Student: The target is the bacterial endonuclease YncB, of the thermonuclease family. The site is a mostly helical patch with adjoining loops, and the binder is a 69-residue miniprotein.

Target sequence: MSRKSFSGILRPCLAGALLAGLLAGPAAAERVIEGRVTVVRDVDTIVVAGTPVRLNGVDGPETSTRAGREARSFMGRLVGGKHVACRLNGERTYDRWVGVCYLDGQDIGAIAIANGQALDCPRYSGGRYRKLETRAARARLPRAGYCR

Starting binder: QEILTEEDKEILKNFKKAIKEWRKNGSAEIRLSGGPPYKVVGSLEDILDFYMNQSDNKKLKKELKKVIQ

Computed backbone of the complex, before any changes:
Amino acid sequence: MSRKSFSGILRPCLAGALLAGLLAGPAAAERVIEGRVTVVRDVDTIVVAGTPVRLNGVDGPETSTRAGREARSFMGRLVGGKHVACRLNGERTYDRWVGVCYLDGQDIGAIAIANGQALDCPRYSGGRYRKLETRAARARLPRAGYCR
Amino acid sequence: QEILTEEDKEILKNFKKAIKEWRKNGSAEIRLSGGPPYKVVGSLEDILDFYMNQSDNKKLKKELKKVIQ
Repeated sequence: MSRKSFSGILRPCLAGALLAGLLAGPAAAERVIEGRVTVVRDVDTIVVAGTPVRLNGVDGPETSTRAGREARSFMGRLVGGKHVACRLNGERTYDRWVGVCYLDGQDIGAIAIANGQALDCPRYSGGRYRKLETRAARARLPRAGYCR
Repeated sequence: QEILTEEDKEILKNFKKAIKEWRKNGSAEIRLSGGPPYKVVGSLEDILDFYMNQSDNKKLKKELKKVIQ
């Protein structure tokens, strides 16, 4: 009597394990926070309801430069002390949550770029802000290497 | 290009609206064709630059400049 009829049993177990193992980790859950902006760290980083938020896809100049200080002052005038809503994408960078923030329904990262204070970072935005860049900002502002 | 596309016509329409608002209120909203509005806190020259960058059409650029003369 042949024992060769059992050769197929092992495959179903391996397929089940591989399917479970092929799933990417869970997508980070989106979360909405809202409150007053108490701090503007720079043009791409604000504190909303005590939570530091990094504006996704916004490449602001460093505050060690004149352009960076001007951009920070712009964002301070735009949102300082005002009510802002942010959609957080579940990513963290240092002490900050990554998200998109809105003032009166307008994307404040988009406002900053459209007003020549920052550039698009297509690695993170997918190119969402590229058409908002001003010609003057493209000539004046450096691009971070990871935003090329 | 000698002929305005439909997008060029929308760009011109949106620019005329923004300039009218700017002259009335000292402030305006700007937008890409078919896109959402964004506040402008800069100058009339900033508004012109924004709309000039939306198309390479030379006739459109002449029409945009005429609006602010």

How are the variants judged?

Tutor: All structures and effects on binding here are computed, and nothing is measured. Each step is compared with the reference, the best design so far. Substitutions are always in the binder, and every residue we mention with a number above 69 is the target's.

Student: Loop residue L32 rests against target K131 and L132, Y38 in the second strand against A110, I111 and L132, and N53 in the second helix hydrogen-bonds to R135. Will L32→P/Y38→P/N53→G let the binder engage the target more strongly?

Tutor: No, less strongly, by prediction, and no reliable pose emerges. Proline can disrupt a strand and glycine can loosen a helix, but their effects aren't separated here.

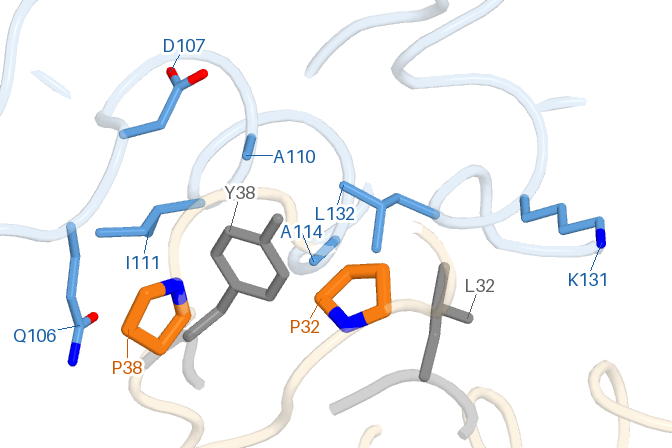
Y38→P and L32→P overlaid on the reference pose near target A110, I111, K131 and L132, with old side chains gray, new ones orange and target residues blue. Here and below, any dashes link polar atoms that lie close in one sampled model; only those that persist from model to model count as bonds in the text.

Student: E29, in the first strand, hydrogen-bonds to target Q106, L32 touches K131 and L132, and K61 in the third helix lies near the similarly charged R135. Is the E29→R/L32→F/K61→T variant a stronger binder?

Tutor: No, it's predicted to be weaker, with an uncertain placement. Any relief of charge repulsion may be outweighed by the other two changes.

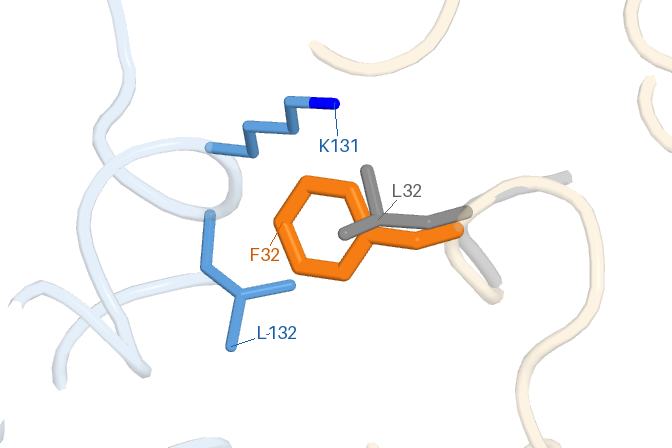
L32→F overlaid on the reference pose beside target K131 and L132.

Student: Y38 covers target A110, I111 and L132, the K39 backbone bonds to Q106 and N115, and D49 in the second helix bonds to the R135 backbone. True or false: Y38→P/K39→R/D49→T changes binding very little.

Tutor: False; predicted binding deteriorates. The new contacts are unresolved, though proline in the strand is again a suspect.

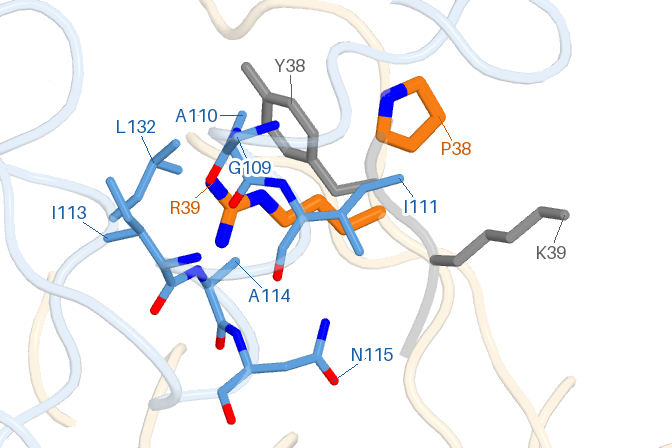
K39→R and Y38→P overlaid on the reference pose near target A110, I111, N115 and L132.

Student: E29 has that hydrogen bond to target Q106. After E29→V alone, does the binder attach better than before?

Tutor: No, it's expected to attach less well, and its pose is unsettled. Valine's side chain cannot hydrogen-bond, which suggests that the polar link matters.

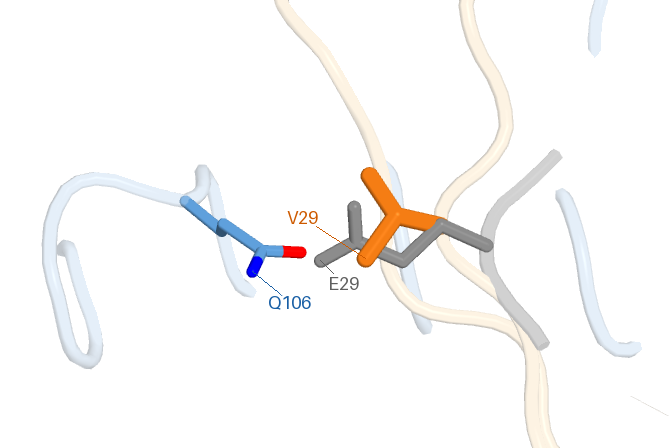
E29→V beside target Q106.

Student: L32 touches target K131 and L132, K39 makes backbone bonds to Q106 and N115, and F50 in the second helix leans on L132. Explain what L32→M/K39→T/F50→V does to binding.

Tutor: It impairs modelled binding. Valine may be too short to reach L132, but with three changes and no dependable pose, that is a guess.

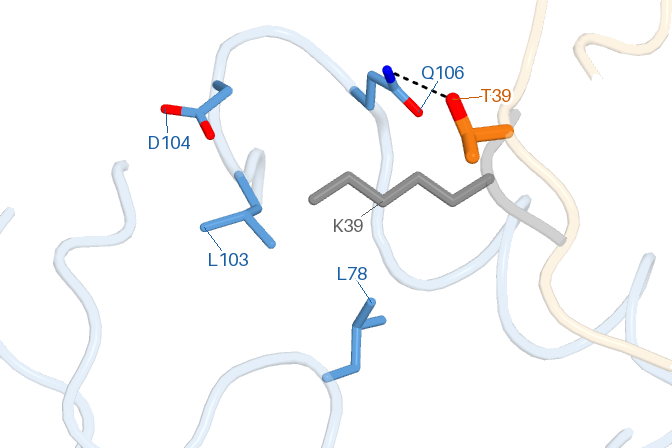
K39→T with target L78, L103, D104 and Q106.

Student: V40, in the second strand, only grazes target N115. Tell me whether V40→N affects binding.

Tutor: It seems to: predicted binding weakens, leaving no clear pose. So faint a contact hardly explains that. Valine favors strands more than asparagine does, so it may support the binder's own fold.

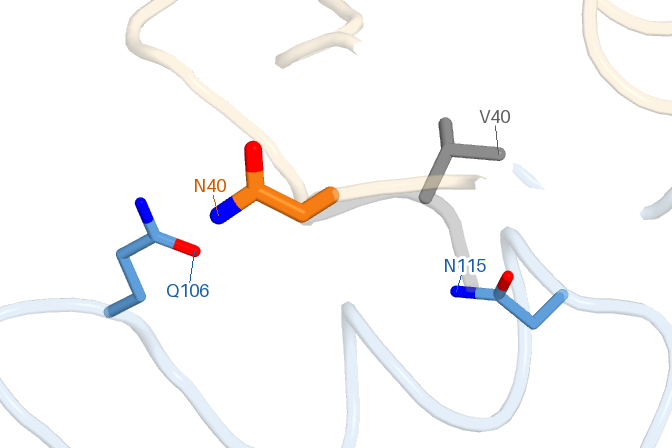
V40→N overlaid on the reference pose near target Q106 and N115.

Student: Y38 lies on target A110, I111 and L132. Will Y38→I let the binder engage more strongly?

Tutor: Yes, more strongly in the prediction, and this becomes the reference. I38 covers the same three residues, while binder D46 and F50 gain contact with target T134. A compact, branched side chain probably suits this nonpolar patch and lets the second helix settle against the target.

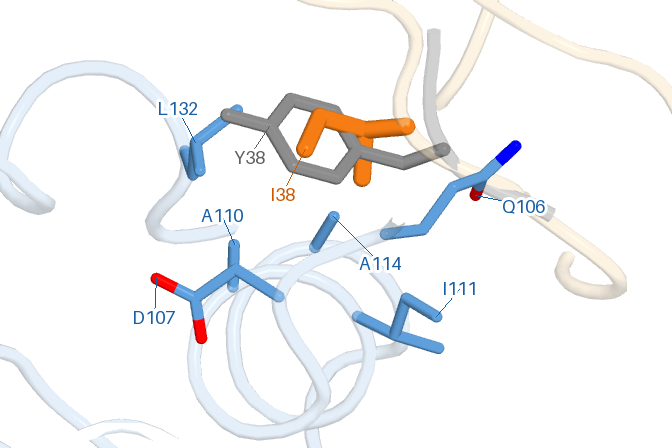
Y38→I among target A110, I111, A114 and L132.

Student: P37, in the loop just before that strand, brushes target Q106. Is the P37→T variant a stronger binder?

Tutor: No, it's predicted to be far weaker, and it can't be placed reliably. The light contact doesn't account for this. Proline restricts the backbone and may hold the neighboring strand in position.

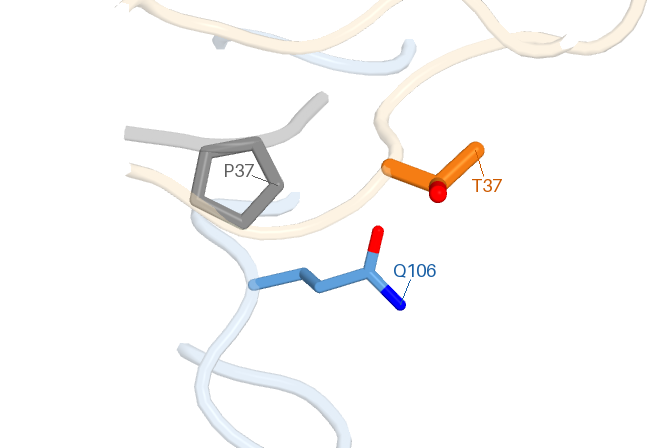
P37→T beside target Q106.

Student: I38 sits on target A110, I111 and L132, while loop residue V41 touches F74 and bonds through its backbone to N115. True or false: compared with the reference, I38→V/V41→S changes binding very little.

Tutor: False; predicted binding improves greatly, and both substitutions carry forward. V38 keeps the same partners. S41 keeps the backbone bond and adds a side-chain hydrogen bond to N115, although the F74 contact and binder G42's backbone bond to N115 disappear. The hydroxyl may help, but neither substitution is tested alone.

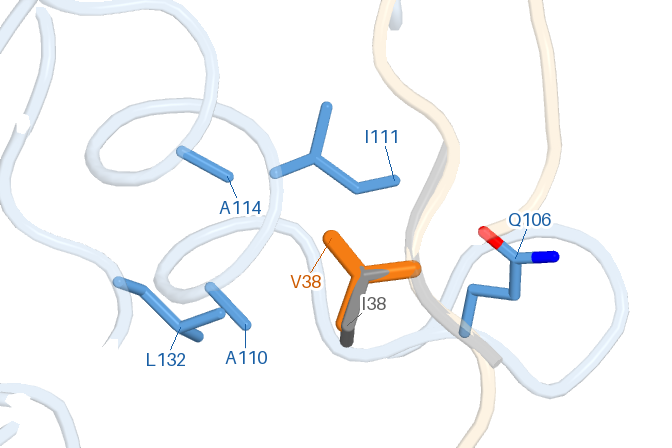
I38→V among target A110, I111, A114 and L132.

Student: F50 now contacts target A114, L132 and T134. Could you say whether the binder attaches better after F50→I?

Tutor: Yes, it's computed to attach better, giving a new reference. I50 keeps those partners. Binder D49 bonds to the R135 backbone, and N53 rests on K131 and bonds to its backbone, while L32 leaves K131. Removing the bulky ring plausibly seats the helix better.

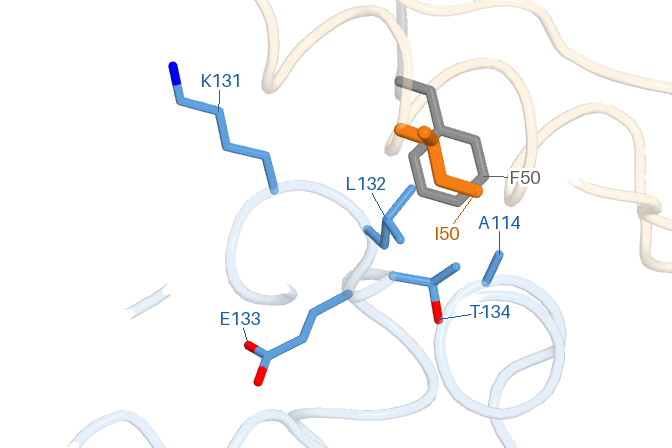
F50→I with target A114, K131, L132 and T134.

Student: V40 skims target A114 and N115, and D46 in the second helix touches T134. N53 lies against K131 and bonds to the backbones of K131 and E133. Explain what V40→K/D46→T/N53→M does.

Tutor: It severely impairs predicted binding, with no trustworthy pose. Methionine cannot reproduce asparagine's hydrogen bonds, though the other substitutions may contribute too.

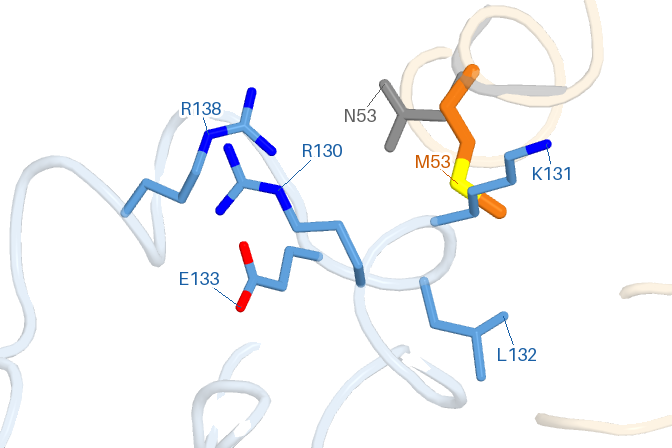
N53→M overlaid on the reference pose near target K131 and E133.

Student: I50 nestles against target A114, L132 and T134. Tell me whether I50→D affects binding.

Tutor: It seems to: modelled binding weakens sharply, and the placement becomes uncertain. Burying a carboxylate on this largely nonpolar surface would probably strip away its water with little in return.

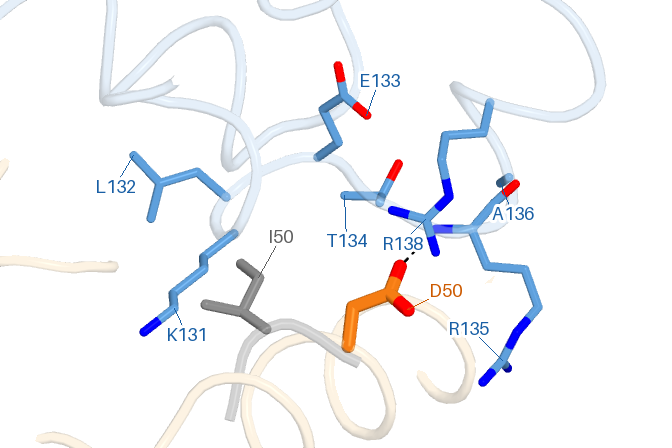
I50→D near target L132, T134 and R135.

Student: N14, in the first helix, has no lasting target contact. V38 now touches only A110 and I111, and the K39 backbone bonds to Q106 and N115. Will N14→D/V38→I/K39→A let the binder engage more strongly?

Tutor: Yes, more strongly, as modelled, and all three enter the reference. I38 also reaches L132, A39 keeps both backbone bonds, and binder P37 settles on Q106. D14 still has no steady contact. Isoleucine's extra carbon may fill space beside L132, but the credit can't be divided.

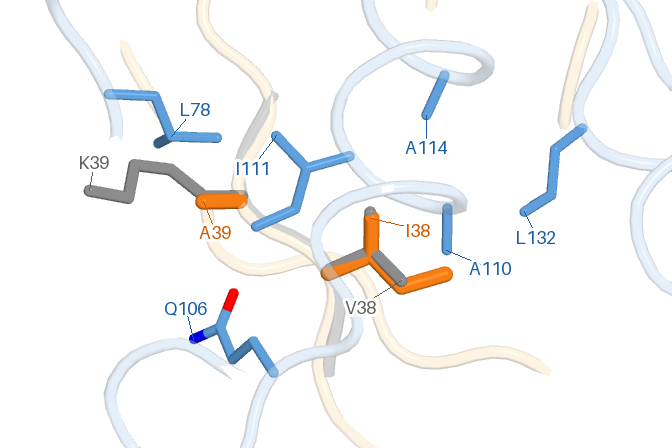
V38→I and K39→A with target Q106, A110, I111 and L132.

Student: I50 meets target A114, L132 and T134, while Q54, a helical turn along, lies against K131 and bonds to its backbone. Is the I50→M/Q54→M variant a stronger binder?

Tutor: No, it's expected to be much weaker, and no convincing pose appears. Flexible methionine may fit less snugly at 50, and it lacks a hydrogen-bond donor at 54. Either could matter.

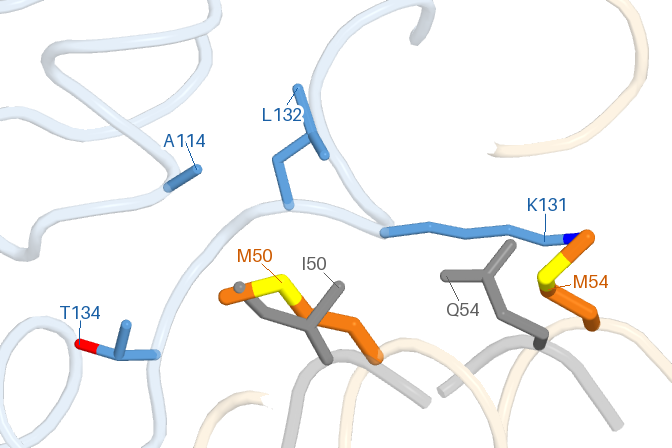
I50→M and Q54→M with target A114, K131, L132 and T134.

Student: S41 bonds through its backbone to target N115, and N53 bonds to the K131 and E133 backbones. True or false: S41→R/N53→D changes binding very little.

Tutor: False; predicted binding deteriorates greatly. R41 keeps the backbone bond, D53 forms a salt bridge with target R138, and binder A39 meets I111. However, P37 leaves Q106 and D49 leaves T134. Aspartate can't donate hydrogen bonds as asparagine does, and the salt bridge may be poor compensation, though R41 could share the blame.

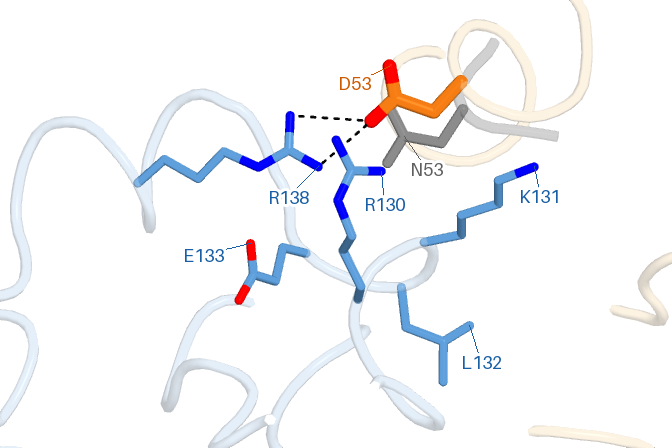
N53→D near target K131, E133 and R138.

Student: D46 rests on target T134, and N53 holds the backbone at K131 and E133. Does the binder attach better after D46→E/N53→H?

Tutor: No, it's predicted to attach far less well. E46 scarcely reaches T134, while H53 lies on R135 and hydrogen-bonds to R138. Binder L32 gains contact with L132, and V40 with A114 and N115, but P37 loses Q106. These new contacts apparently don't replace the original ones.

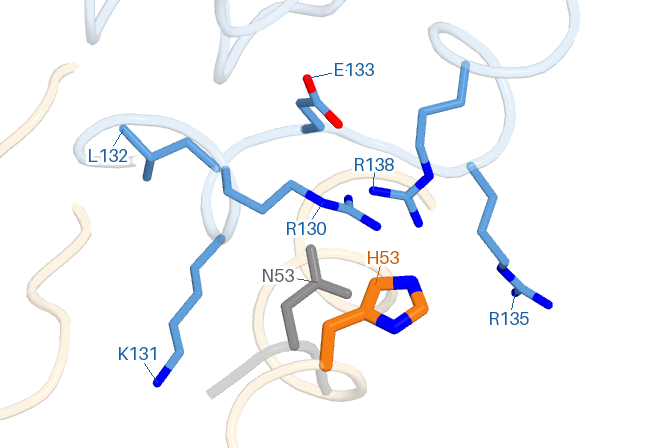
N53→H near target K131, E133, R135 and R138.

Student: Take N53 by itself, with those same bonds to target K131 and E133. Explain what N53→Y does to binding.

Tutor: It greatly impairs computed binding. Y53 instead touches and hydrogen-bonds to target R130. Binder L32 gains L132, but D49 loses its T134 contact and its bond to the R135 backbone, and P37 loses Q106. This step isolates position 53, and suggests that a small amide fits the target backbone where a large ring displaces the helix.

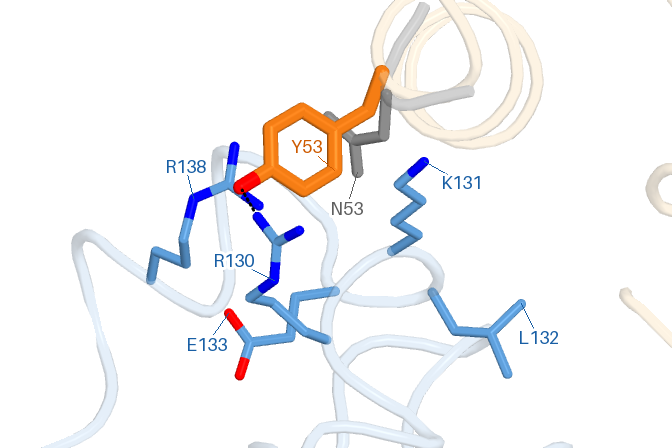
N53→Y near target R130, K131 and E133.

Student: P37 touches target Q106, N53 and Q54 both bond to the K131 backbone, and N53 also bonds to that of E133. Tell me whether P37→L/N53→V/Q54→D affects binding.

Tutor: It seems to: predicted binding weakens drastically. There is no reliable pose to inspect, but losing the rigid proline or either amide could be responsible.

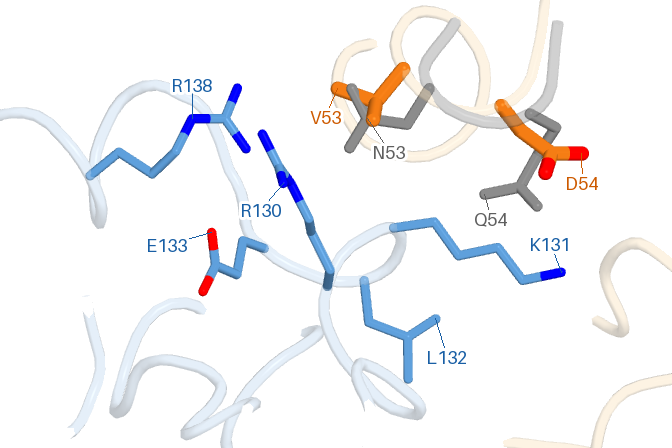
N53→V and Q54→D near target K131, L132 and E133.

Student: V40 lightly contacts target A114 and N115, while N53 holds K131 and E133, and Q54 holds K131. Will V40→A/N53→Y/Q54→I let the binder engage more strongly?

Tutor: No, far less strongly, by prediction, with its position unresolved. N53→Y is already damaging alone, so this says little about the other two substitutions.

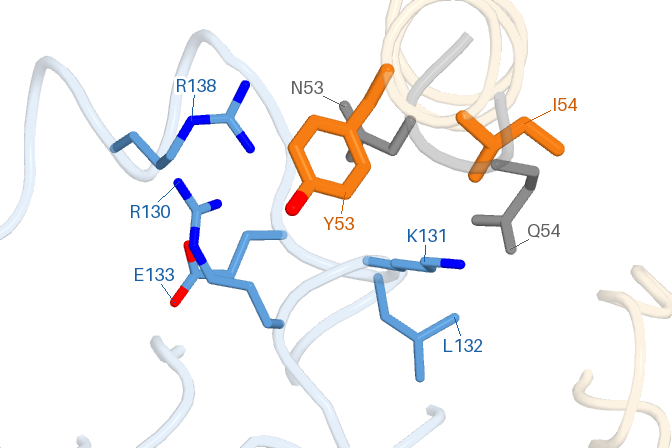
N53→Y and Q54→I near target R130, K131 and E133.

Student: Which design ranks highest overall?

Tutor: The one carrying N14→D/Y38→I/K39→A/V41→S/F50→I, which is predicted to bind far better than the start and has a confidently modelled interface.

Its sequence: QEILTEEDKEILKDFKKAIKEWRKNGSAEIRLSGGPPIAVSGSLEDILDIYMNQSDNKKLKKELKKVIQ

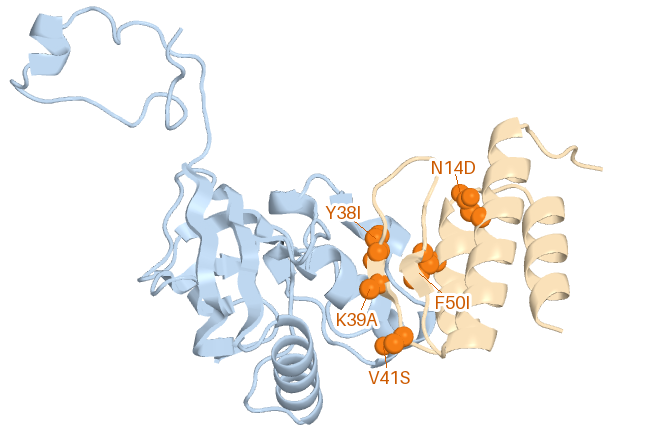
The whole final complex, with the target pale blue, the binder pale orange and side chains that differ from the start as orange spheres.

Student: What does this target want from a binder?

Tutor: The predictions favor branched, nonpolar side chains at two central binder positions. Position 38 covers target A110, I111 and L132, and position 50 covers A114, L132 and T134. Isoleucine outranks the starting aromatic residue at both, and valine also appears workable at 38.

Around that core, they favor well-placed hydrogen bonds. Binder E29 reaches target Q106, the backbone at 39 bonds to Q106 and N115, and the backbone at 41 bonds to N115. Small residues suffice at 39 and 41. Along the second helix, D46 and D49 rest on T134, and D49 also forms a salt bridge with R135. The amides N53 and Q54 hold the target backbone at K131, with N53 reaching E133 as well.

The single substitutions argue against valine at 29, aspartate at 50 and tyrosine at 53, and every combination that replaces N53 also ranks lower, even with a new bond to a target arginine. Proline at 38 looks risky, though it only appears alongside other changes. Finally, the predictions favor keeping P37 and V40, which touch the target only modestly but may shape the strand that meets it.